The starting design was a 120-residue nanobody directed at a DNA-deoxyinosine glycosylase from Reinekea.

Target sequence: MSDLIQSFSVASGKAPTTLILGSIPGVASLEASQYYAHPRNAFWPIVCAYYGIDINQDYNVRLEQLNQNGVALWDVLKNAERKGSLDSAIKKHSIIANPIDQWLATQERVKKILLNGGTAKKEFMRHFASYIKNRDIDVIACPSTSPAYAAMRFEEKQQRWHAALSKC

Starting nanobody: QVQLQESGGGLVQAGGSLRLSCAASGSTSSINVMGWYRQAPGKQRELVAAISSGGITDYANSVKGRFTISRDNAANTVYLQMNSLKPEDTAVYYCNVLAIYRGRPAKEYWGQGTQVTVSS

The two are predicted to dock like this:
């Protein structure tokens, strides 16, 4: 049995400089209606440490502070069918991408896109490689913050994410 | 620096119960996620349960319905109530926390472990 998954709207402030893209929300995130809600997801620890955001604040306050640092959050996929919670269970014929190219066209200050994990990278390039090819935007693949990606230790994930966040 | 003190392990007969606790002390850092992992002889360390400061939990499939994780945020202490224990639950149980420092990299800390032995 598979579920139809619908991603969230883009979460952004007025003039973002960085867009962070996951593939599609996991079960914990869908249940909480929050980006990266799983308690062992490394995303919030990594970005809160980087930007000096108190991670124990309410989600909406953390997100607003992240947006104030010029970071917008979204996912590559708008809709997909998935059996369970893993990206590997996504049914490929069910994939509909978010209109990221249309959004980017309105966001002149975005100069950097971070891709959270291999599925986000694969699907972003599949749908948007032609759009990004002739634009002055750095696209950086980052290790998945999902707890399912256990092969890389947290400290190494953090180092790679902080390097990507600091790149001008 | 964060120091972790585990307690509550021991020997118990199958079907019995134990309650583990782990208190985090030291640093003025924020403690985000707290959890329990276990390692049986010859096996890899595996997640048992984790809990965020907001109370969102994650359990290994093998313990769902039998184990309950909880935390006291004021005391920076995490608990694991282990019911209906099986010989397969025999392992060293490790407390794990993620400490978040403002303006510095977050840091993961591990306890020294407490032995749980479930006899048939």
């Amino acid at each position: 049995m598979s579920d139809l998954i619908q991603s969230f709207s883009v979460a952004s402030g007025k003039a973002p400089t960085t867009l962070i893209l996951g593939s599609i929300p996991g079960v914990a995130s869908l249940e909480a209606s929050q980006y990266y809600a799983h308690p062992r997801n490394a995303f919030w620890p990594i970005v809160c440490a980087y930007y000096g955001i108190d991670i124990n604040q309410d989600y909406n306050v953390r997100l607003e502070q992240l947006n104030q640092n010029g970071v917008a959050l979204w996912d590559v996929l708008k809709n997909a069918e998935r059996k369970g919670s893993l990206d590997s269970a996504i049914k490929k014929h069910s994939i509909i991408a978010n209109p990221i190219d249309q959004w980017l066209a309105t966001q002149e200050r975005v100069k950097k896109i971070l891709l959270n994990g291999g599925t986000a990278k694969k699907e972003f390039m599949r749908h948007f490689a032609s759009y990004i090819k002739n634009r002055d935007i750095d696209v950086i693949a980052c290790p998945s913050t999902s707890p399912a990606y256990a092969a890389m230790r947290f400290e190494e994930k953090q180092q790679r994410w902080h390097a990507a966040l600091s790149k001008c | 620096q964060v120091q972790l003190q585990e307690s509550g392990g021991g020997l118990v007969q199958a079907g019995g119960s134990l309650r583990l606790s782990c208190a985090a002390s030291g640093s003025t850092s924020s403690i985000n996620v707290m959890g329990w992992y276990r390692q049986a002889p010859g096996k890899q360390r595996e997640l048992v349960a984790a809990i965020s400061s907001g109370g969102i939990t994650d359990y290994a499939n093998s313990v769902k319905g039998r184990f309950t994780i909880s935390r006291d945020n004021a005391a920076n202490t995490v608990y694991l109530q282990m019911n209906s224990l099986k010989p397969e639950d025999t392992a060293v149980y490790y407390c794990n926390v993620l400490a978040i420092y403002r303006g510095r990299p977050a840091k993961e800390y591990w306890g020294q472990g407490t032995q749980v032995t479930v006899s048939s």

Numbering runs sequentially along each chain, without an antibody scheme. All structures and binding changes here were computed from predicted interfaces, not measured.

The nanobody's CDR1 lay against target P39, I55 and N56. CDR2 also covered P39, hydrogen-bonded to target H38 and N56, and formed a salt bridge with target R40, against which framework L47 packed. CDR3 reached target P45, I55, F154 and Q158.

## Step 1: R104→D

When R104→D was introduced, the prediction was looser binding. In CDR3, R104 had only grazed target A49, yet the aspartate variant could not be placed confidently. The charge reversal may have mattered, but the contacts do not explain the loss. The starting design remained the running best.

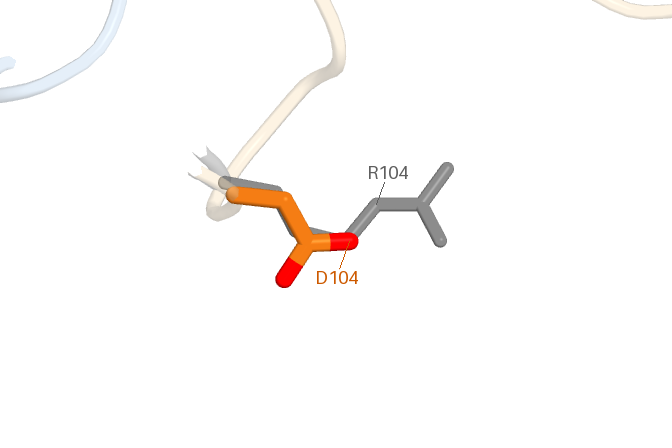
R104→D, with no target residue near enough to draw; close-ups show old side chains in gray, new ones in orange and target residues in blue. Each close-up shows one of several predicted models, with close polar atoms joined by dashes; the discussion ignores those that don't recur across predictions.

## Step 2: V33→T

For this binder, V33→T helped predicted binding. In CDR1, valine had packed against target P39. Threonine, similar in shape but carrying a hydroxyl, kept that packing and hydrogen-bonded to the proline's backbone, a likely source of the gain. Binder I31 also gained a backbone hydrogen bond to target N56. The change was carried forward.

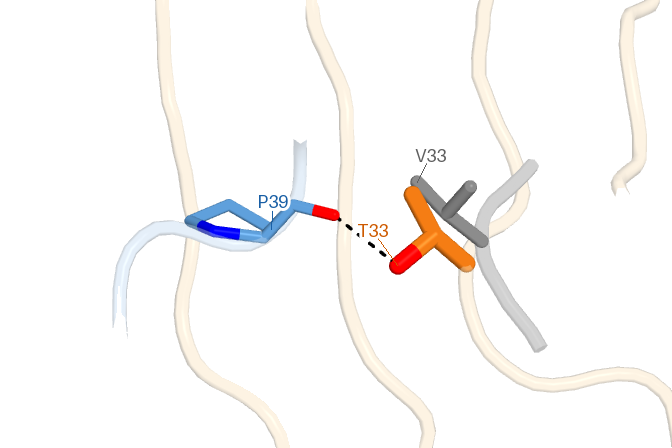
V33→T beside target P39.

## Step 3: S52→A and S53→R

Predicted affinity following S52→A and S53→R fell sharply relative to the running best. These CDR2 serines had contacted target P39 and N56 respectively, the latter through a hydrogen bond. The variant had no reliable pose and was dropped. Arginine may have been too long, but either change could have been responsible.

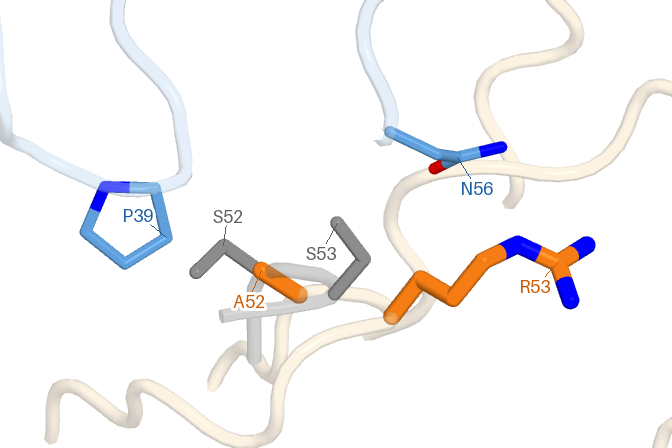
S52→A and S53→R with target P39 and N56.

## Step 4: T33→H

Note on T33→H: computed binding went far down. Threonine had both packed and hydrogen-bonded at target P39, and with histidine no dependable pose emerged. The ring was probably too large for a spot so close to the target's backbone. T33 stayed.

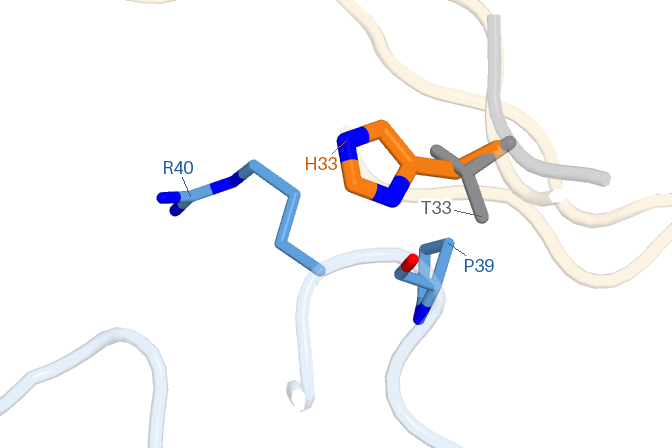
T33→H near target P39 and R40.

## Step 5: I31→P and S53→N

I31→P with S53→N probably left the binder holding the target much less tightly in the model. Both original residues had hydrogen-bonded to target N56, I31 through its backbone. Proline lacks a backbone NH and restricts loop shape, while asparagine is longer than serine. Either might have disturbed those bonds, but the pose was too uncertain to tell. Neither was kept.

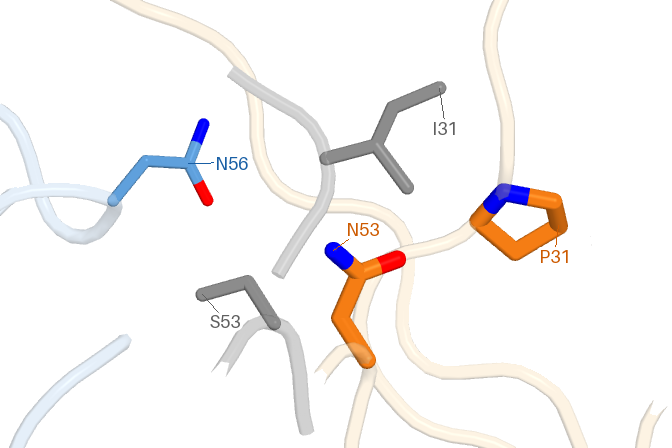
I31→P and S53→N around target N56.

## Step 6: I31→T and S53→L

According to the structural model, I31→T with S53→L greatly decreased binding, and no convincing pose was found. Threonine could in principle preserve the backbone bond to target N56, whereas leucine has no hydroxyl to replace serine's. That cast suspicion on binder position 53 without isolating it. The pair was discarded.

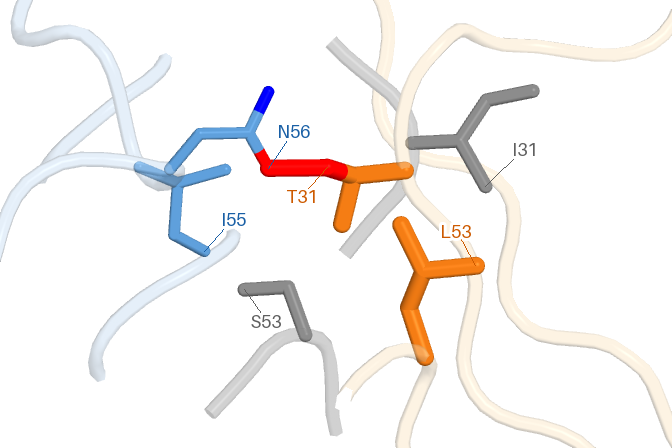
I31→T and S53→L near target I55 and N56.

## Step 7: I31→H and S52→Y

Introducing I31→H and S52→Y gave far looser predicted binding. I31 had bonded to target N56, and the small S52 had rested on target P39. A tyrosine there may have crowded the interface, though with paired changes and no trustworthy pose, this remained an inference. The running best stood.

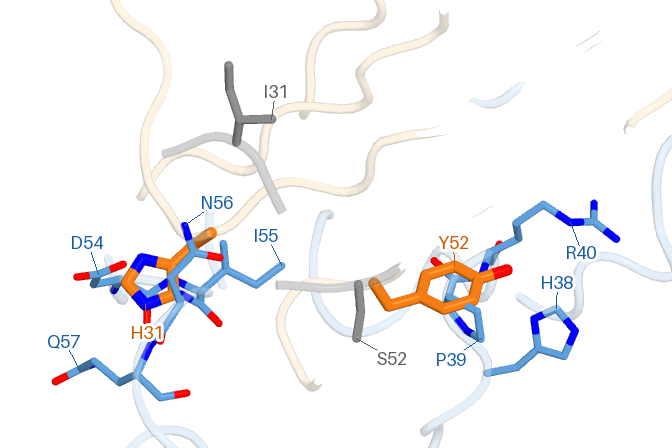
I31→H and S52→Y laid onto the earlier pose, with target residues including P39, R40 and N56.

## Step 8: N32→Y

For this binder, N32→Y was predicted to help binding. The CDR1 asparagine had packed against target I55; tyrosine kept that contact and reached target P45 too. Its broad ring presumably suited these nonpolar side chains better than a small amide did. Y32 joined T33 in the running best.

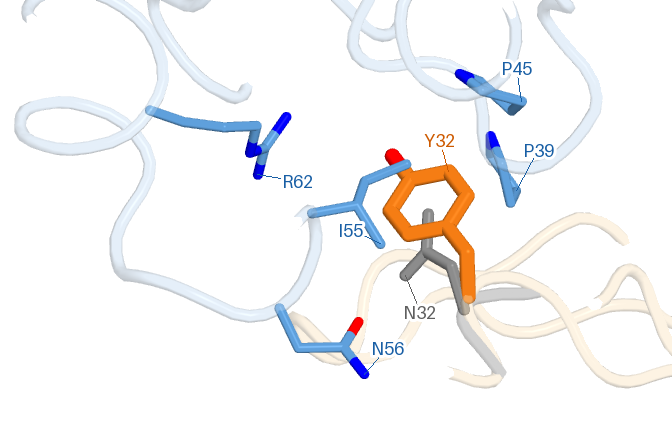
N32→Y with nearby target residues, including P45 and I55.

## Step 9: S30→W and L98→D

After S30→W and L98→D, modelled affinity dropped far below that of the running best. In CDR1, S30 by now only brushed the target, and tryptophan added packing on target G52, I53 and D54. In CDR3, however, leucine had packed on target P45 and F154, while aspartate scarcely reached P45. Placing a charge at that nonpolar patch plausibly outweighed any benefit. Both changes were dropped.

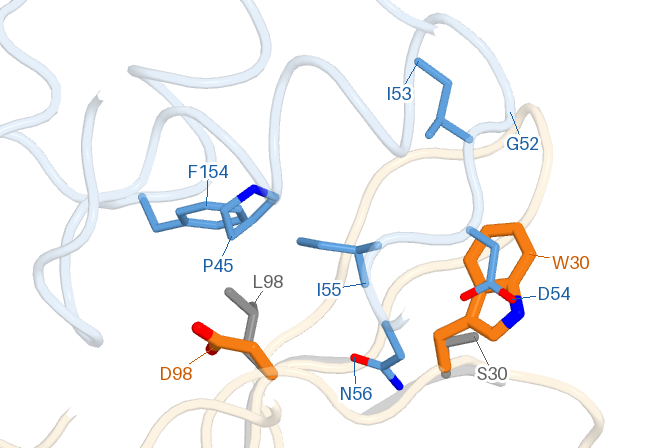
S30→W and L98→D with target residues including G52, I53, D54, P45 and F154.

## Step 10: I56→Y

Note on I56→Y: predicted binding went down. This CDR2 isoleucine had packed on target A37 and P39. Tyrosine instead lay against target A32 and hydrogen-bonded to target Q34. The new contacts apparently did not repay the loss of the old ones, so binder I56 stayed.

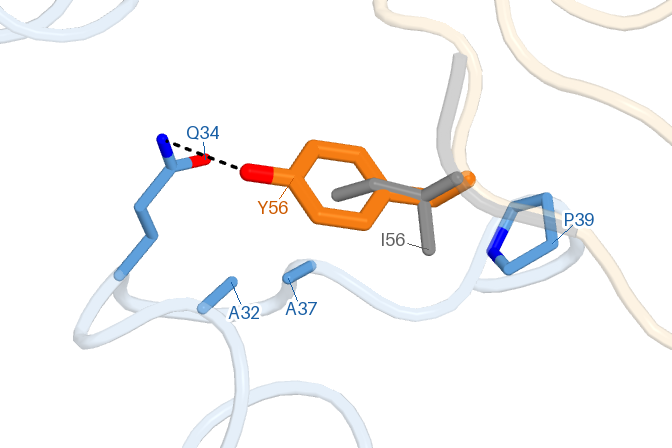
I56→Y among target A32, Q34, A37 and P39.

## Step 11: L98→S

L98→S probably left the binder gripping less tightly, as modelled. Serine lost leucine's contact with target F154 and only skimmed target P45, although binder A50 gained packing on target P39. Made alone, this change supported the reading of step 9: the patch seemed to need a sizeable nonpolar side chain. L98 was retained.

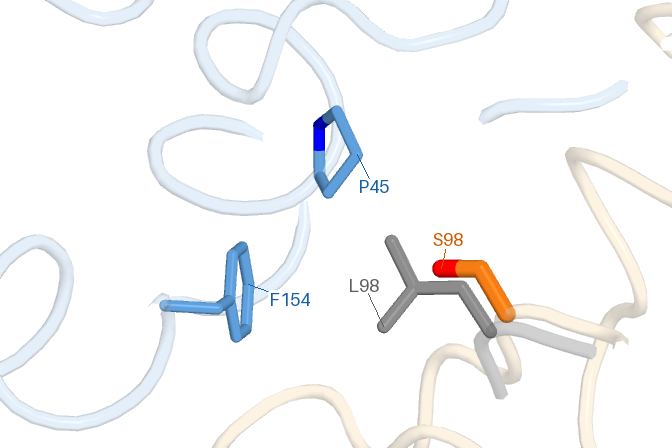
L98→S beside target P45 and F154.

## Step 12: Y32→S and T33→I

According to the structural model, Y32→S with T33→I decreased binding greatly, leaving the pose unresolved. The pair removed both the ring that had covered target P45 and I55 and the hydroxyl that had bonded to target P39. Both losses probably counted, in unknown proportions. Neither change was adopted.

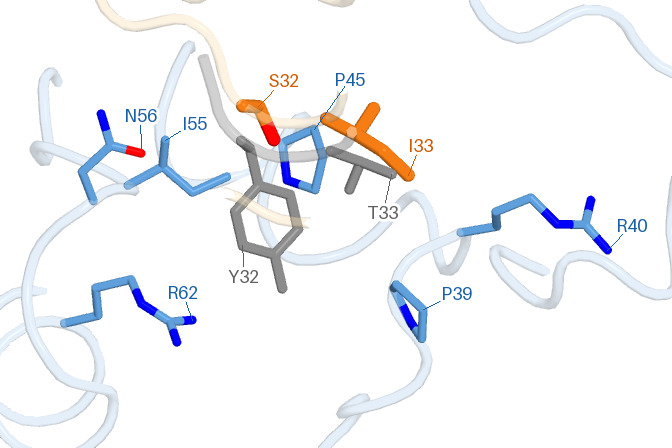
Y32→S and T33→I with target residues including P39, P45 and I55.

## Step 13: S29→W and E108→Y

With S29→W and E108→Y introduced, we saw tighter predicted binding. S29 in CDR1 had made no steady contact, whereas tryptophan lay on target G52, I53 and D54. In CDR3, E108 had sat near the like-charged target E155; tyrosine removed that likely repulsion and packed on target F154.

Elsewhere, binder P105 gained packing on target Q158, while T33 lost its packing on target P39 and I100 its packing on target I55. Either change could have driven the gain, and both were carried forward.

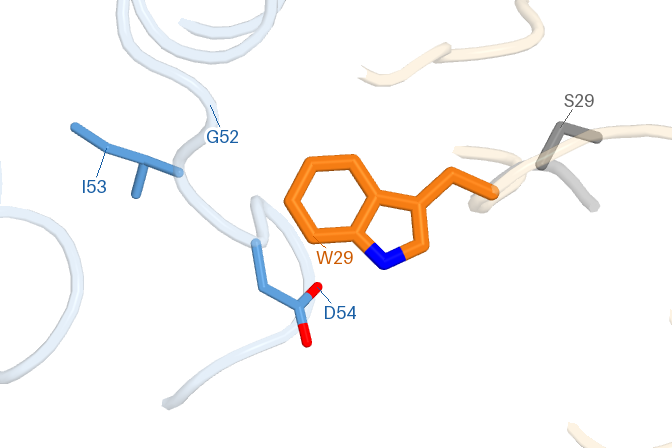
S29→W against target G52, I53 and D54.

## Step 14: I100→M and Y101→F

For this binder, I100→M with Y101→F helped computed binding. In CDR3, isoleucine had packed on target P45; the longer, flexible methionine also reached target C48, A49 and I55. Y101 had barely met target A49, and phenylalanine made no steady contact. Better filling of the nonpolar patch by methionine was the likelier cause, though it was not tested alone. Both entered the running best.

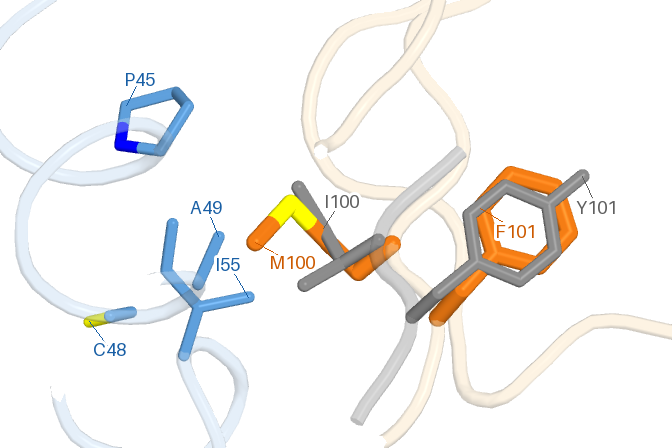
I100→M and Y101→F with target P45, C48, A49 and I55.

## Step 15: D58→T

Predicted affinity following D58→T decreased steeply against the running best. This CDR2 aspartate had hydrogen-bonded to target H38, packed on H38 and P39, and formed the salt bridge with target R40. Neutral threonine cannot make that bridge, and the variant had no credible pose. D58, apparently an anchor, was kept.

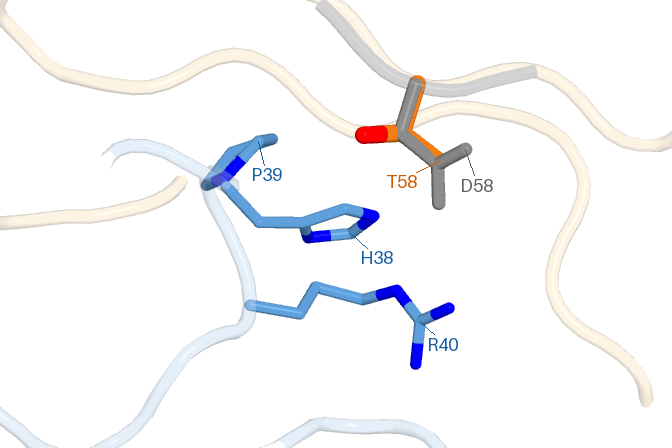
D58→T laid onto the earlier pose, with target H38, P39 and R40.

## Step 16: T33→E

Note on T33→E: modelled binding went down a long way. Glutamate gave up threonine's hydrogen bond and packing at target P39, and lay against target R40 without forming a salt bridge. Like histidine and isoleucine, it was perhaps too large for a site that had accommodated valine and threonine. T33 stayed.

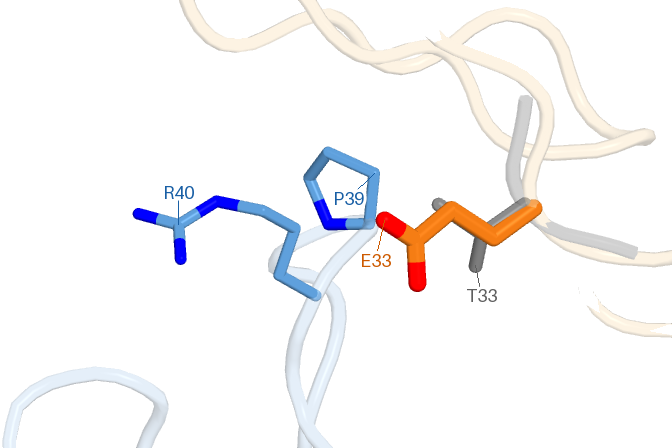
T33→E beside target P39 and R40.

## Step 17: M100→F and A106→S

M100→F with A106→S probably left the binder attached much less tightly, by the model's estimate. Phenylalanine touched the same target residues as methionine. Serine in CDR3 kept alanine's backbone hydrogen bond to target Q158 and added a side-chain one, but lost the packing on target F154. Binder S53 also gained packing on target N56. A rigid ring or the lost packing may have hurt, but the contacts do not readily explain so large a drop. Neither change was kept.

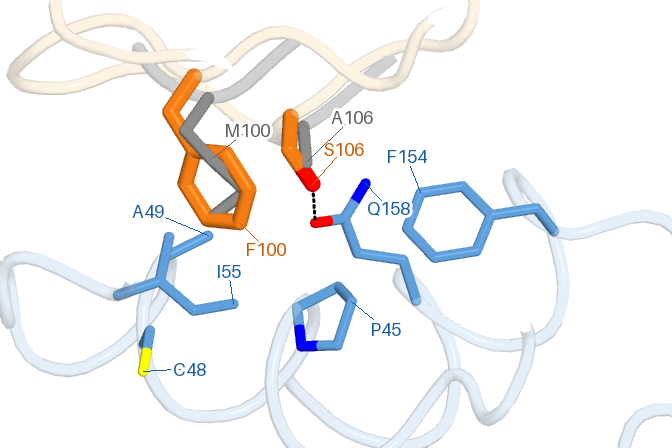
M100→F and A106→S with target P45, C48, A49, I55, F154 and Q158.

## The final design and what the target wants

The best design overall came from step 14 and carried S29→W, N32→Y, V33→T, I100→M, Y101→F and E108→Y. Its predicted binding was far better than the start's, and its interface was modelled confidently, with T33 again packing on target P39.

Final nanobody: QVQLQESGGGLVQAGGSLRLSCAASGSTWSIYTMGWYRQAPGKQRELVAAISSGGITDYANSVKGRFTISRDNAANTVYLQMNSLKPEDTAVYYCNVLAMFRGRPAKYYWGQGTQVTVSS

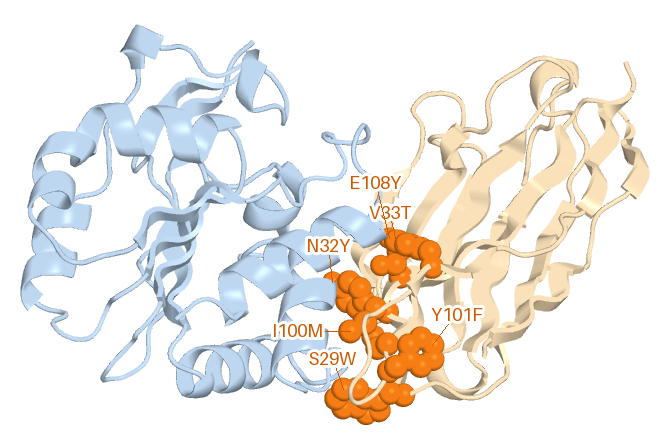
The final complex, with the target pale blue, the binder pale orange and side chains that differ from the start as orange spheres.

Around target H38, P39 and R40, the predictions favored a close, specific fit: a small hydroxyl-bearing side chain at binder 33, an aspartate at 58 and a compact nonpolar residue at 56. They also favored keeping binder I31, S52 and S53 near target P39 and N56, although these were only changed in pairs.

Across target P45, C48, A49, I55 and F154, they favored nonpolar coverage from binder Y32, L98, M100, A106 and Y108, with W29 extending onto target G52 to D54. The evidence was most direct for Y32 and L98, which were tested singly.

The changes to avoid, by these predictions, were enlarging binder position 33, neutralizing 58, making 98 small and polar, and making 104 acidic. A new hydrogen bond was a poor bargain when it came at the cost of existing packing.